A phenylalanine sits on a strand of our target, a glutaredoxin from the TACK group of archaea, at a site shared by oily side chains and glutamates. The binder is a nanobody. Every structure and binding effect here is computed, and nothing has been measured.

Target sequence: MTEEEEKPEKFILFTTPGCPHCATMKEIFKEEIEQGIIEVVDASEGKGAELADKLGIKAVPELFAVIKGELRKCEVKQEGDNIAVYCDLKKDRKEG

Starting nanobody: EVQLVESGGGLVQAGGSLRLSCVASGIIVSGRTLAWYRQPPGNERDWVATIAVKMATYADSVKGRFTVSRDNAKNTLYLQMNSLEPEDTATYYCWDDDNLIWGQGTLVTVSS

Predicted complex (target, then binder):
Amino acid sequence: MTEEEEKPEKFILFTTPGCPHCATMKEIFKEEIEQGIIEVVDASEGKGAELADKLGIKAVPELFAVIKGELRKCEVKQEGDNIAVYCDLKKDRKEG
Amino acid sequence: EVQLVESGGGLVQAGGSLRLSCVASGIIVSGRTLAWYRQPPGNERDWVATIAVKMATYADSVKGRFTVSRDNAKNTLYLQMNSLEPEDTATYYCWDDDNLIWGQGTLVTVSS
């Protein structure tokens, strides 16, 4: 037992007030937000702005996966009735 | 009596495709967080893909090649596997994240 691929624990959607594309994204993921699968964070103020700056976020909306406390950027693609979310989920293989 | 039953495994040549099915009974697939894992011979089980509501997420090793989906009318979870490689050889398991229940597995062997 050395290393396991880690599935995301939850997702964070960075937004700002008055952002039309952010409103569209919230509508697309309405159910996931309501169920707590996606947490919405305001990137324009407070702790959300500090986090967005540390992550190098230049534009919103942006989606990140949470894996063992780390944030990994994700991209979305429509896939039939589902939305495929491709995240930078490289295995944590530090030793080898 | 909750059961997950995988099927669709078999022998396929590299570059080929397979679709796995996981038929559920005793639970309703719709809206549930379900996943596929695989266990290569002599190794631990590895996460492959998860579907939660509409969101489908994938391990790096399979993204772009595998697609997870569900058919609520048939109470079935699917895994479409394309561009198969010998490294995809494993027993594939369906997993119910809410009830912590495994299926019995279906063997996929990819020959070169």

Numbering runs sequentially along each chain, without an antibody scheme. Initially, the binder's CDR2 loop pairs backbones with target Ile83 and Val85, and its Met55 lies against that phenylalanine, Phe11. Each round edits the parent, the best design so far.

## Round 1: position 53

Q: Binder Val53, in CDR2, leans on target Glu31 and Glu32. Is predicted binding enhanced by changing valine 53 to phenylalanine?

A: Yes, enhanced, and the edit is kept. The ring also reaches target Gln35 and Ile37, probably covering surface that valine is too short for. Binder Met55 gains a backbone hydrogen bond to target Glu32, while binder Lys54 loses its bond to target Ile28.

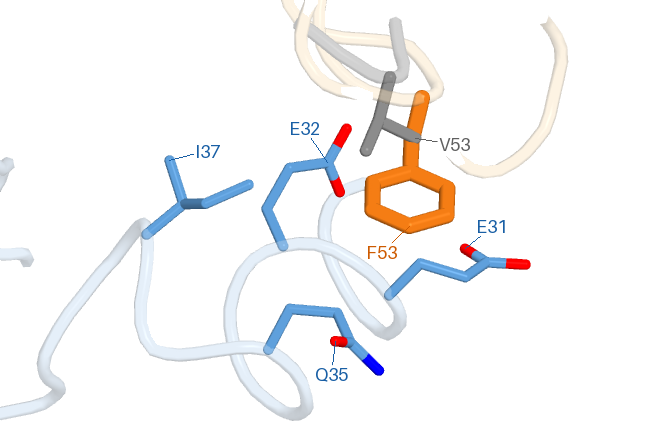
Valine 53 (old, gray) to phenylalanine (new, orange), with target Glu31, Glu32, Gln35 and Ile37 in blue. Throughout, dashed lines are the polar contacts of just the one model drawn; the description keeps to bonds found in a majority of the models.

## Round 2: position 56

Q: Binder Ala56, in CDR2, forms backbone hydrogen bonds with target Ile83 and Val85. Is predicted binding lost with alanine 56 to valine?

A: No, it's gained, and valine joins the parent. The bonds persist and the side chain now meets target Asn82. Branched valine also favors strand geometry, which may steady the pairing.

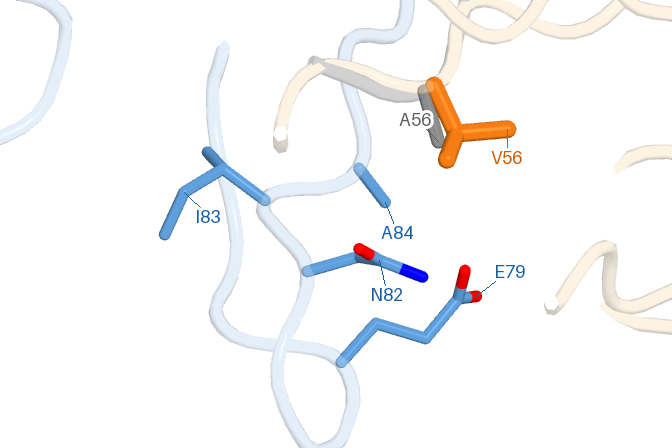
Alanine 56 to valine, with target Glu79, Asn82, Ile83 and Ala84.

## Round 3: position 55

Q: Binder Met55 nestles among target Phe11, Phe29, Glu32, Ile38 and Val85. Should we expect methionine 55 to tyrosine to keep, gain or lose binding?

A: It is likely to lose a great deal, and is dropped. The complex cannot be modelled reliably. A rigid ring with a polar tip may suit this largely oily pocket poorly.

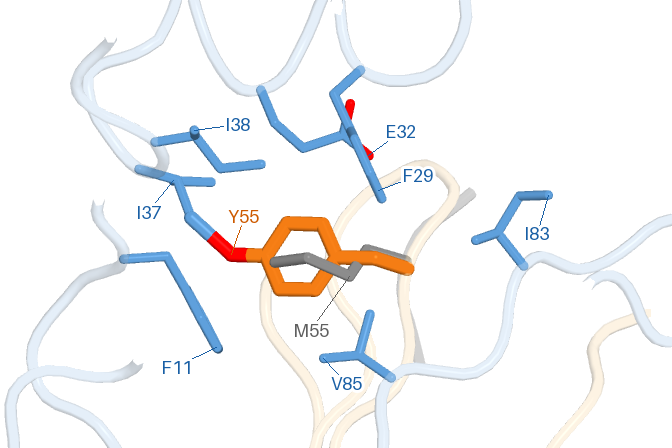
Methionine 55 to tyrosine, with target Phe11, Phe29, Ile38 and Val85.

## Round 4: position 33

Q: Binder Thr33, in CDR1, grazes target Ile37. Is threonine 33 to isoleucine predicted to give the better binder?

A: No, a comparable one, so the parent stands. Isoleucine makes fuller contact with Ile37, apparently too small a gain to matter.

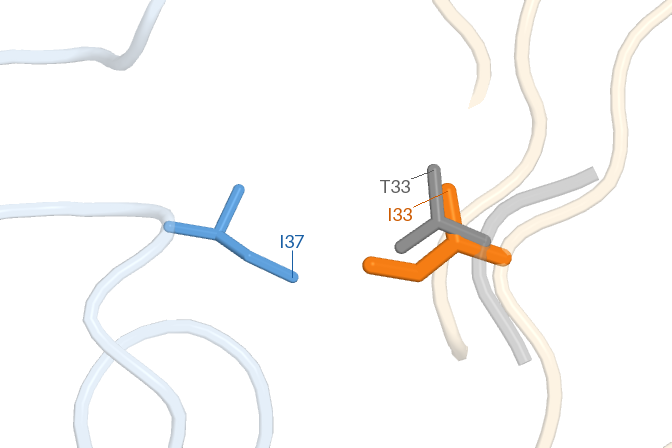
Threonine 33 to isoleucine, with target Ile37.

## Round 5: positions 53, 54, 56 and 57

Q: In CDR2, Phe53 covers target Glu31, Glu32, Gln35 and Ile37, Lys54 and Val56 hydrogen-bond through their backbones, and Thr57 touches target Pro8, Phe11 and Val85. Is predicted binding enhanced by phenylalanine 53 to valine, lysine 54 to aspartate, valine 56 to methionine and threonine 57 to serine?

A: No, greatly diminished, and the set is discarded. No dependable binding mode emerges. Undoing earlier gains and placing an acid near target glutamates could both hurt.

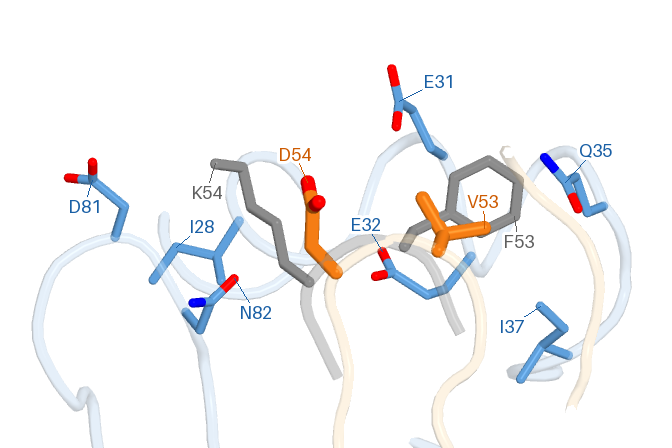
Lysine 54 to aspartate and phenylalanine 53 to valine, with target Ile28, Glu31, Glu32 and Ile37.

## Round 6: position 55

Q: Binder Met55 occupies the pocket beside target Phe11 and Phe29. Is predicted binding lost with methionine 55 to phenylalanine?

A: Yes, it declines steeply, so methionine stays. The ring retains the old contacts and adds target Leu63, so contacts alone don't explain the loss. With tyrosine also faring badly, the pocket seems to prefer a slim, flexible chain.

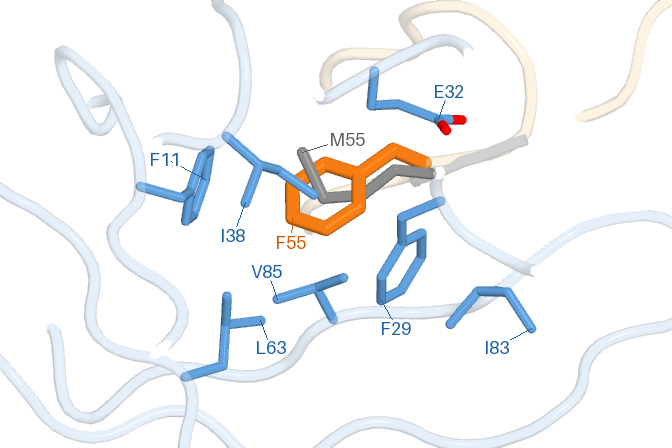
Methionine 55 to phenylalanine, with target Phe11, Phe29, Ile38 and Leu63.

## Round 7: positions 54 and 57

Q: Binder Lys54's backbone bonds to target Glu32 and Ile83, while binder Thr57 meets target Pro8, Phe11 and Val85. Are lysine 54 to histidine and threonine 57 to methionine expected to keep, gain or lose binding?

A: They are likely to lose heavily, and neither is kept. His54 preserves its bonds, but Met57 retains only Phe11. Binder Thr50 leaves target Lys7, and binder Tyr58 loses target Ala84 and its backbone bond to Val85. The strand pairing may be loosening, through either edit.

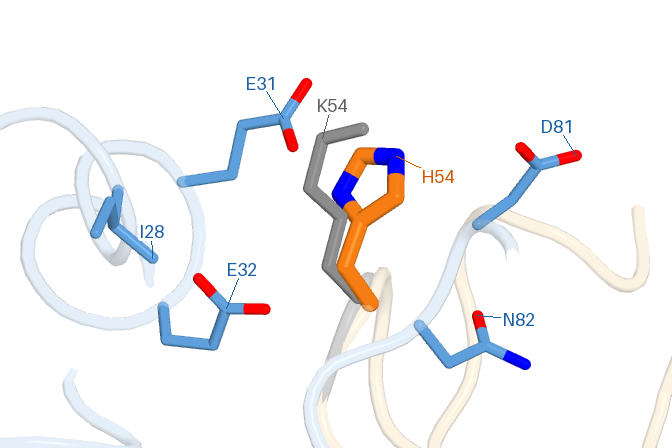
Lysine 54 to histidine, with target Ile28, Glu31 and Glu32.

## Round 8: positions 51, 52, 53 and 97

Q: Binder Ile51 brushes target Asn82, and binder Ala52 skims target Glu32 and Ile37 beside Phe53's helix contacts. In CDR3, Asp97 forms a salt bridge with target Lys7. Do isoleucine 51 to valine, alanine 52 to proline, phenylalanine 53 to serine and aspartate 97 to proline give a better predicted binder?

A: No, a far worse one, which is set aside. Its placement is uncertain. Losing the ring, losing the charge or stiffening the backbone could each contribute.

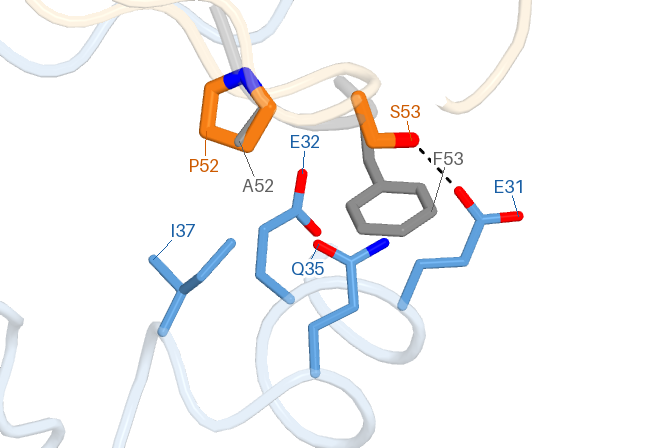
Phenylalanine 53 to serine and alanine 52 to proline, with target Glu31, Glu32, Gln35 and Ile37.

## Round 9: position 50

Q: Binder Thr50, in CDR2, rests against target Lys7. Is predicted binding enhanced by threonine 50 to isoleucine?

A: No, diminished, so threonine remains. Lys7 is still touched, but binder Ala59 and Ser61 both let go of target Glu5. The larger, oilier side chain may shift this charged stretch of the target.

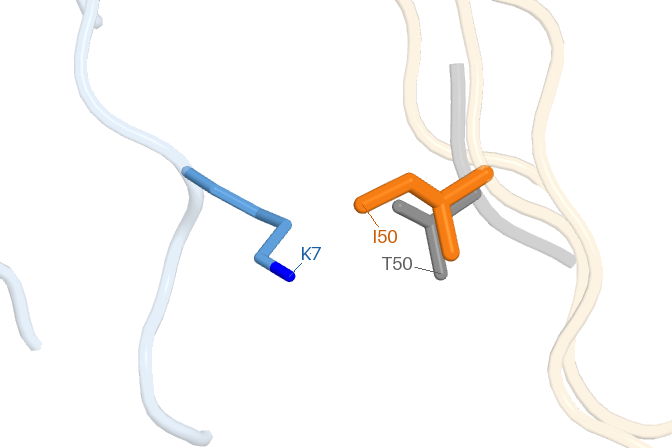
Threonine 50 to isoleucine, with target Lys7.

## Round 10: positions 50, 53, 55 and 97

Q: Binder Thr50 and Asp97 engage target Lys7, binder Phe53 covers target Glu31 and Glu32, and binder Met55 fills the pocket. Is predicted binding lost with threonine 50 to phenylalanine, phenylalanine 53 to leucine, methionine 55 to phenylalanine and aspartate 97 to tyrosine?

A: Yes, it falls sharply, and the parent is unchanged. There is no trustworthy model of the complex. Phe55 was costly alone and may suffice to explain this.

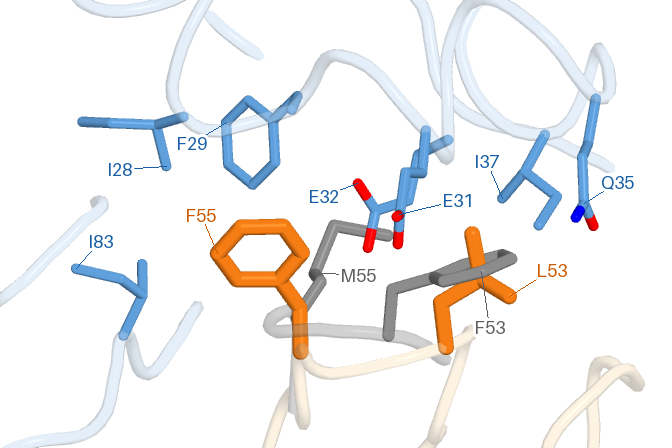
Methionine 55 to phenylalanine and phenylalanine 53 to leucine, with target Phe29, Glu31, Glu32 and Ile37.

## Round 11: positions 28 and 31

Q: The binder's Ile28 and Gly31, in CDR1, have no consistent hold on the target. Would isoleucine 28 to serine with glycine 31 to glutamate be expected to keep, gain or lose binding?

A: The pair is likely to gain, and both carry forward. Neither new residue makes lasting contact, and binder Tyr58 loses target Ala84. The contacts leave this improvement unexplained.

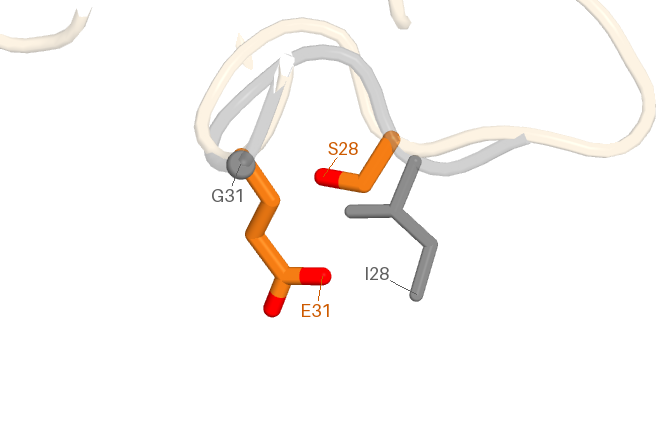
Isoleucine 28 to serine and glycine 31 to glutamate, with no target residue near enough to draw.

## Round 12: positions 50 and 58

Q: Binder Thr50 touches target Lys7. Tyr58, in CDR2, lies against target Glu79 and Tyr86, hydrogen-bonding to Glu79 and the Val85 backbone. Are threonine 50 to valine and tyrosine 58 to proline predicted to make the better binder?

A: No, a much worse one, and both are dropped. Val50 keeps Lys7, but Pro58 holds only Tyr86. Binder Ser61 and Thr67 lose target Glu5 and Glu79 respectively, though binder Val68 gains a backbone bond to target Asn82. Proline lacks a backbone NH, which may disrupt the pairing.

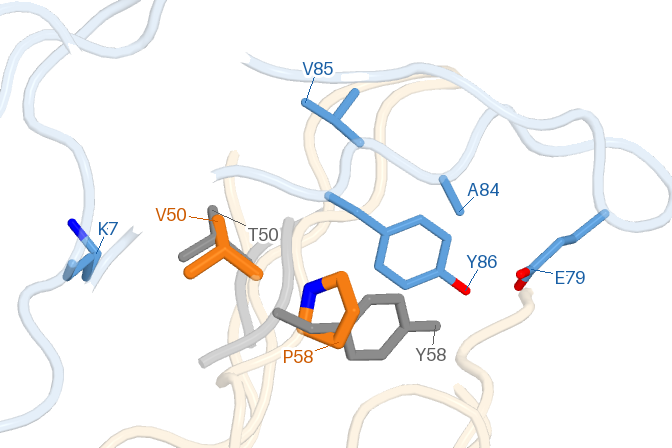
Tyrosine 58 to proline and threonine 50 to valine, with target Lys7, Glu79, Val85 and Tyr86.

## Round 13: positions 50, 51, 54 and 58

Q: Binder Thr50, Ile51 and Tyr58 still border target Lys7, Asn82 and Tyr86 respectively. Binder Lys54 now also bonds to target Ile28 and forms a salt bridge with target Glu31. Is predicted binding enhanced by threonine 50 to arginine, isoleucine 51 to leucine, lysine 54 to asparagine and tyrosine 58 to proline?

A: No, severely diminished, and none survives. The binder finds no convincing position. Proline, the missing lysine charge and arginine beside Lys7 are all suspects.

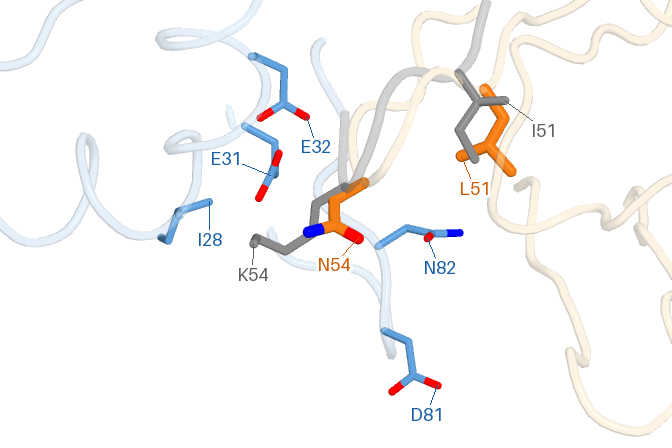
Lysine 54 to asparagine and isoleucine 51 to leucine, with target Ile28, Glu31, Glu32 and Asn82.

## Round 14: position 33

Q: Binder Thr33 still only skims target Ile37. Is predicted binding lost with threonine 33 to isoleucine in this parent?

A: No, it's preserved, though the edit isn't adopted. Isoleucine again settles against Ile37, seemingly with little benefit.

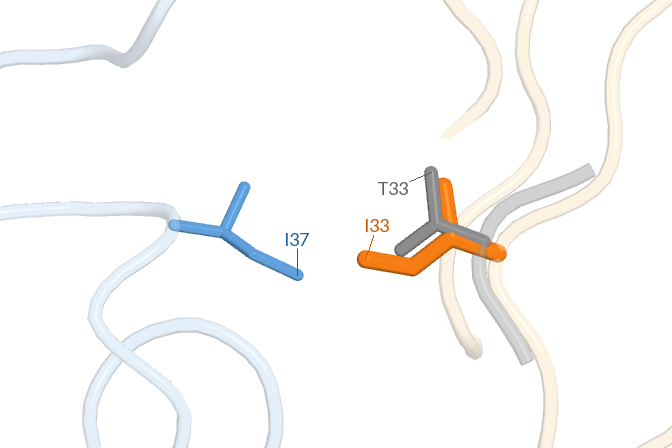
Threonine 33 to isoleucine, beside target Ile37.

## Round 15: position 98

Q: Binder Asp98, in CDR3, has no regular target partner. Should we expect aspartate 98 to asparagine to keep, gain or lose binding?

A: It is likely to keep it, and the parent stays. Asparagine finds no partner either, so this charge appears dispensable.

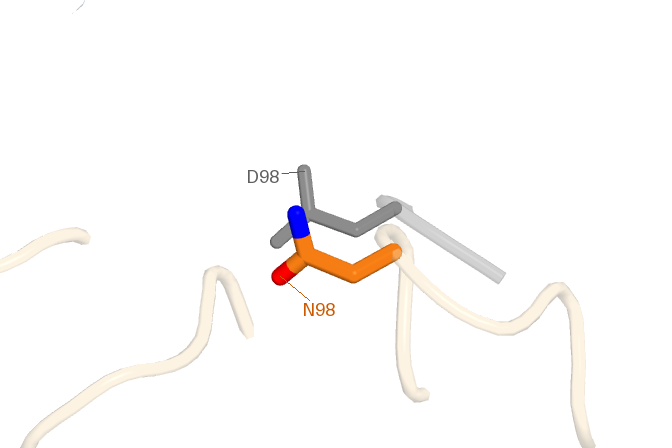
Aspartate 98 to asparagine, with no target residue in drawing range.

## Round 16: position 58

Q: Binder Tyr58 engages target Glu79, Val85 and Tyr86. Is tyrosine 58 to serine predicted to give the better binder?

A: No, a worse one, so tyrosine stays. Serine just brushes target Val85 and Leu89. Binder Thr67 loses target Glu79, although binder Lys54 picks up packing against target Ile28. A hydroxyl without the ring's reach seems insufficient.

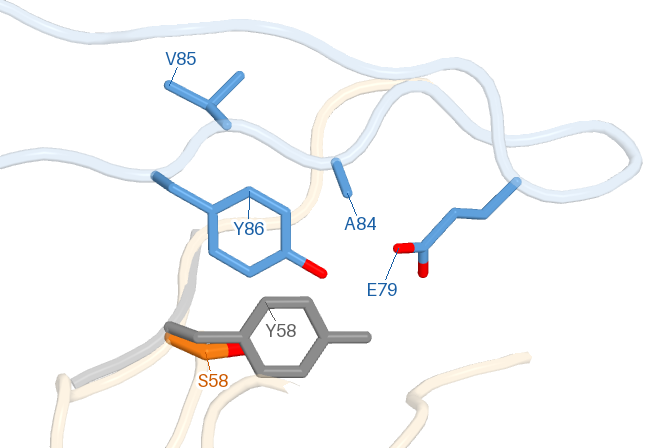
Tyrosine 58 to serine, with target Glu79, Ala84, Val85 and Tyr86.

## Round 17: positions 32, 33, 56 and 97

Q: Binder Arg32, in CDR1, lacks a stable partner, while binder Thr33 grazes target Ile37, Val56 meets target Asn82, and Asp97 pairs with target Lys7. Is predicted binding enhanced by arginine 32 to asparagine, threonine 33 to isoleucine, valine 56 to isoleucine and aspartate 97 to glutamate?

A: Yes, enhanced, and all enter the parent. Asn32 remains unpartnered, Ile33 rests on Ile37, and Ile56 and Glu97 keep their predecessors' interactions. Binder Asp60 gains a hydrogen bond to target Leu89's backbone, while binder Thr50 leaves Lys7. Ile33 was neutral alone, and no single edit can claim the credit.

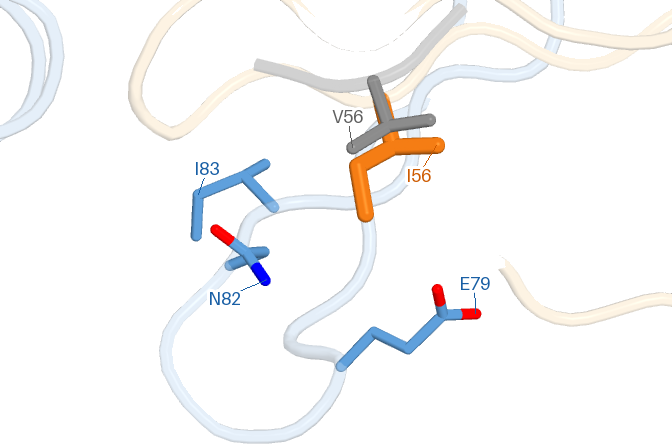
Valine 56 to isoleucine, with target Glu79, Asn82 and Ile83.

## Round 18: position 58

Q: Binder Tyr58 spans target Glu79, Ala84 and Tyr86, and bonds to Val85's backbone. Is predicted binding lost with tyrosine 58 to alanine?

A: Yes, it declines, and the edit is dropped. Alanine makes only slight contact with Val85. Binder Asp60 loses its bond to target Leu89, and binder Thr67 loses target Glu79. As with serine, the ring appears to support its neighbors too.

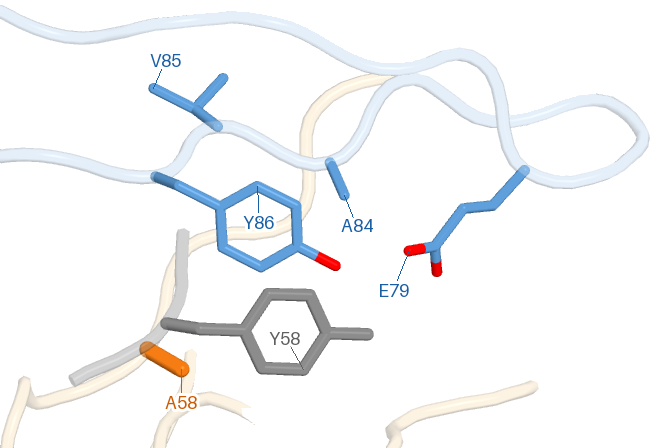
Tyrosine 58 to alanine, with target Glu79, Ala84, Val85 and Tyr86.

## What this target wants

The best design comes from round 17. It is predicted to bind far better than the start, with a confidently modelled interface.

Final nanobody: EVQLVESGGGLVQAGGSLRLSCVASGISVSENILAWYRQPPGNERDWVATIAFKMITYADSVKGRFTVSRDNAKNTLYLQMNSLEPEDTATYYCWDEDNLIWGQGTLVTVSS

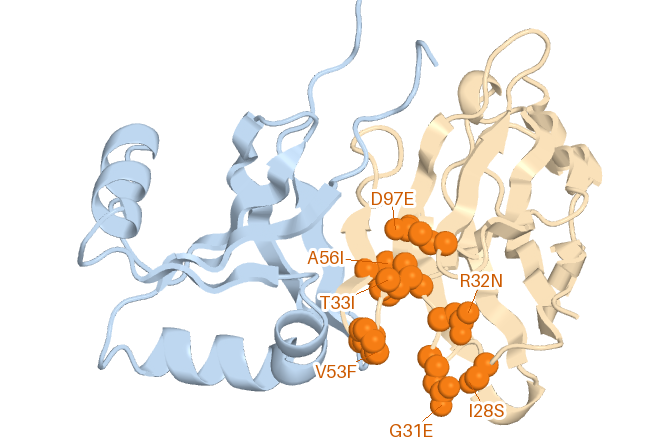
The final complex, with the target pale blue, the binder pale orange and side chains changed from the start as orange spheres.

The predictions favor a CDR2 whose backbone, at positions 54, 56 and 58, pairs with target Ile83 and Val85. Binder position 55 wants flexible methionine in the pocket by target Phe11 and Phe29. Position 53 benefits from phenylalanine reaching target Gln35 and Ile37, position 56 from a branched hydrophobic side chain beside target Asn82, and position 58 from tyrosine across target Glu79 and Tyr86.

Binder Lys54, Thr57 and an acid at 97 facing target Lys7 look worth keeping, though none was changed alone. The predictions argue against aromatic rings at 55, small residues or proline at 58, and isoleucine at 50.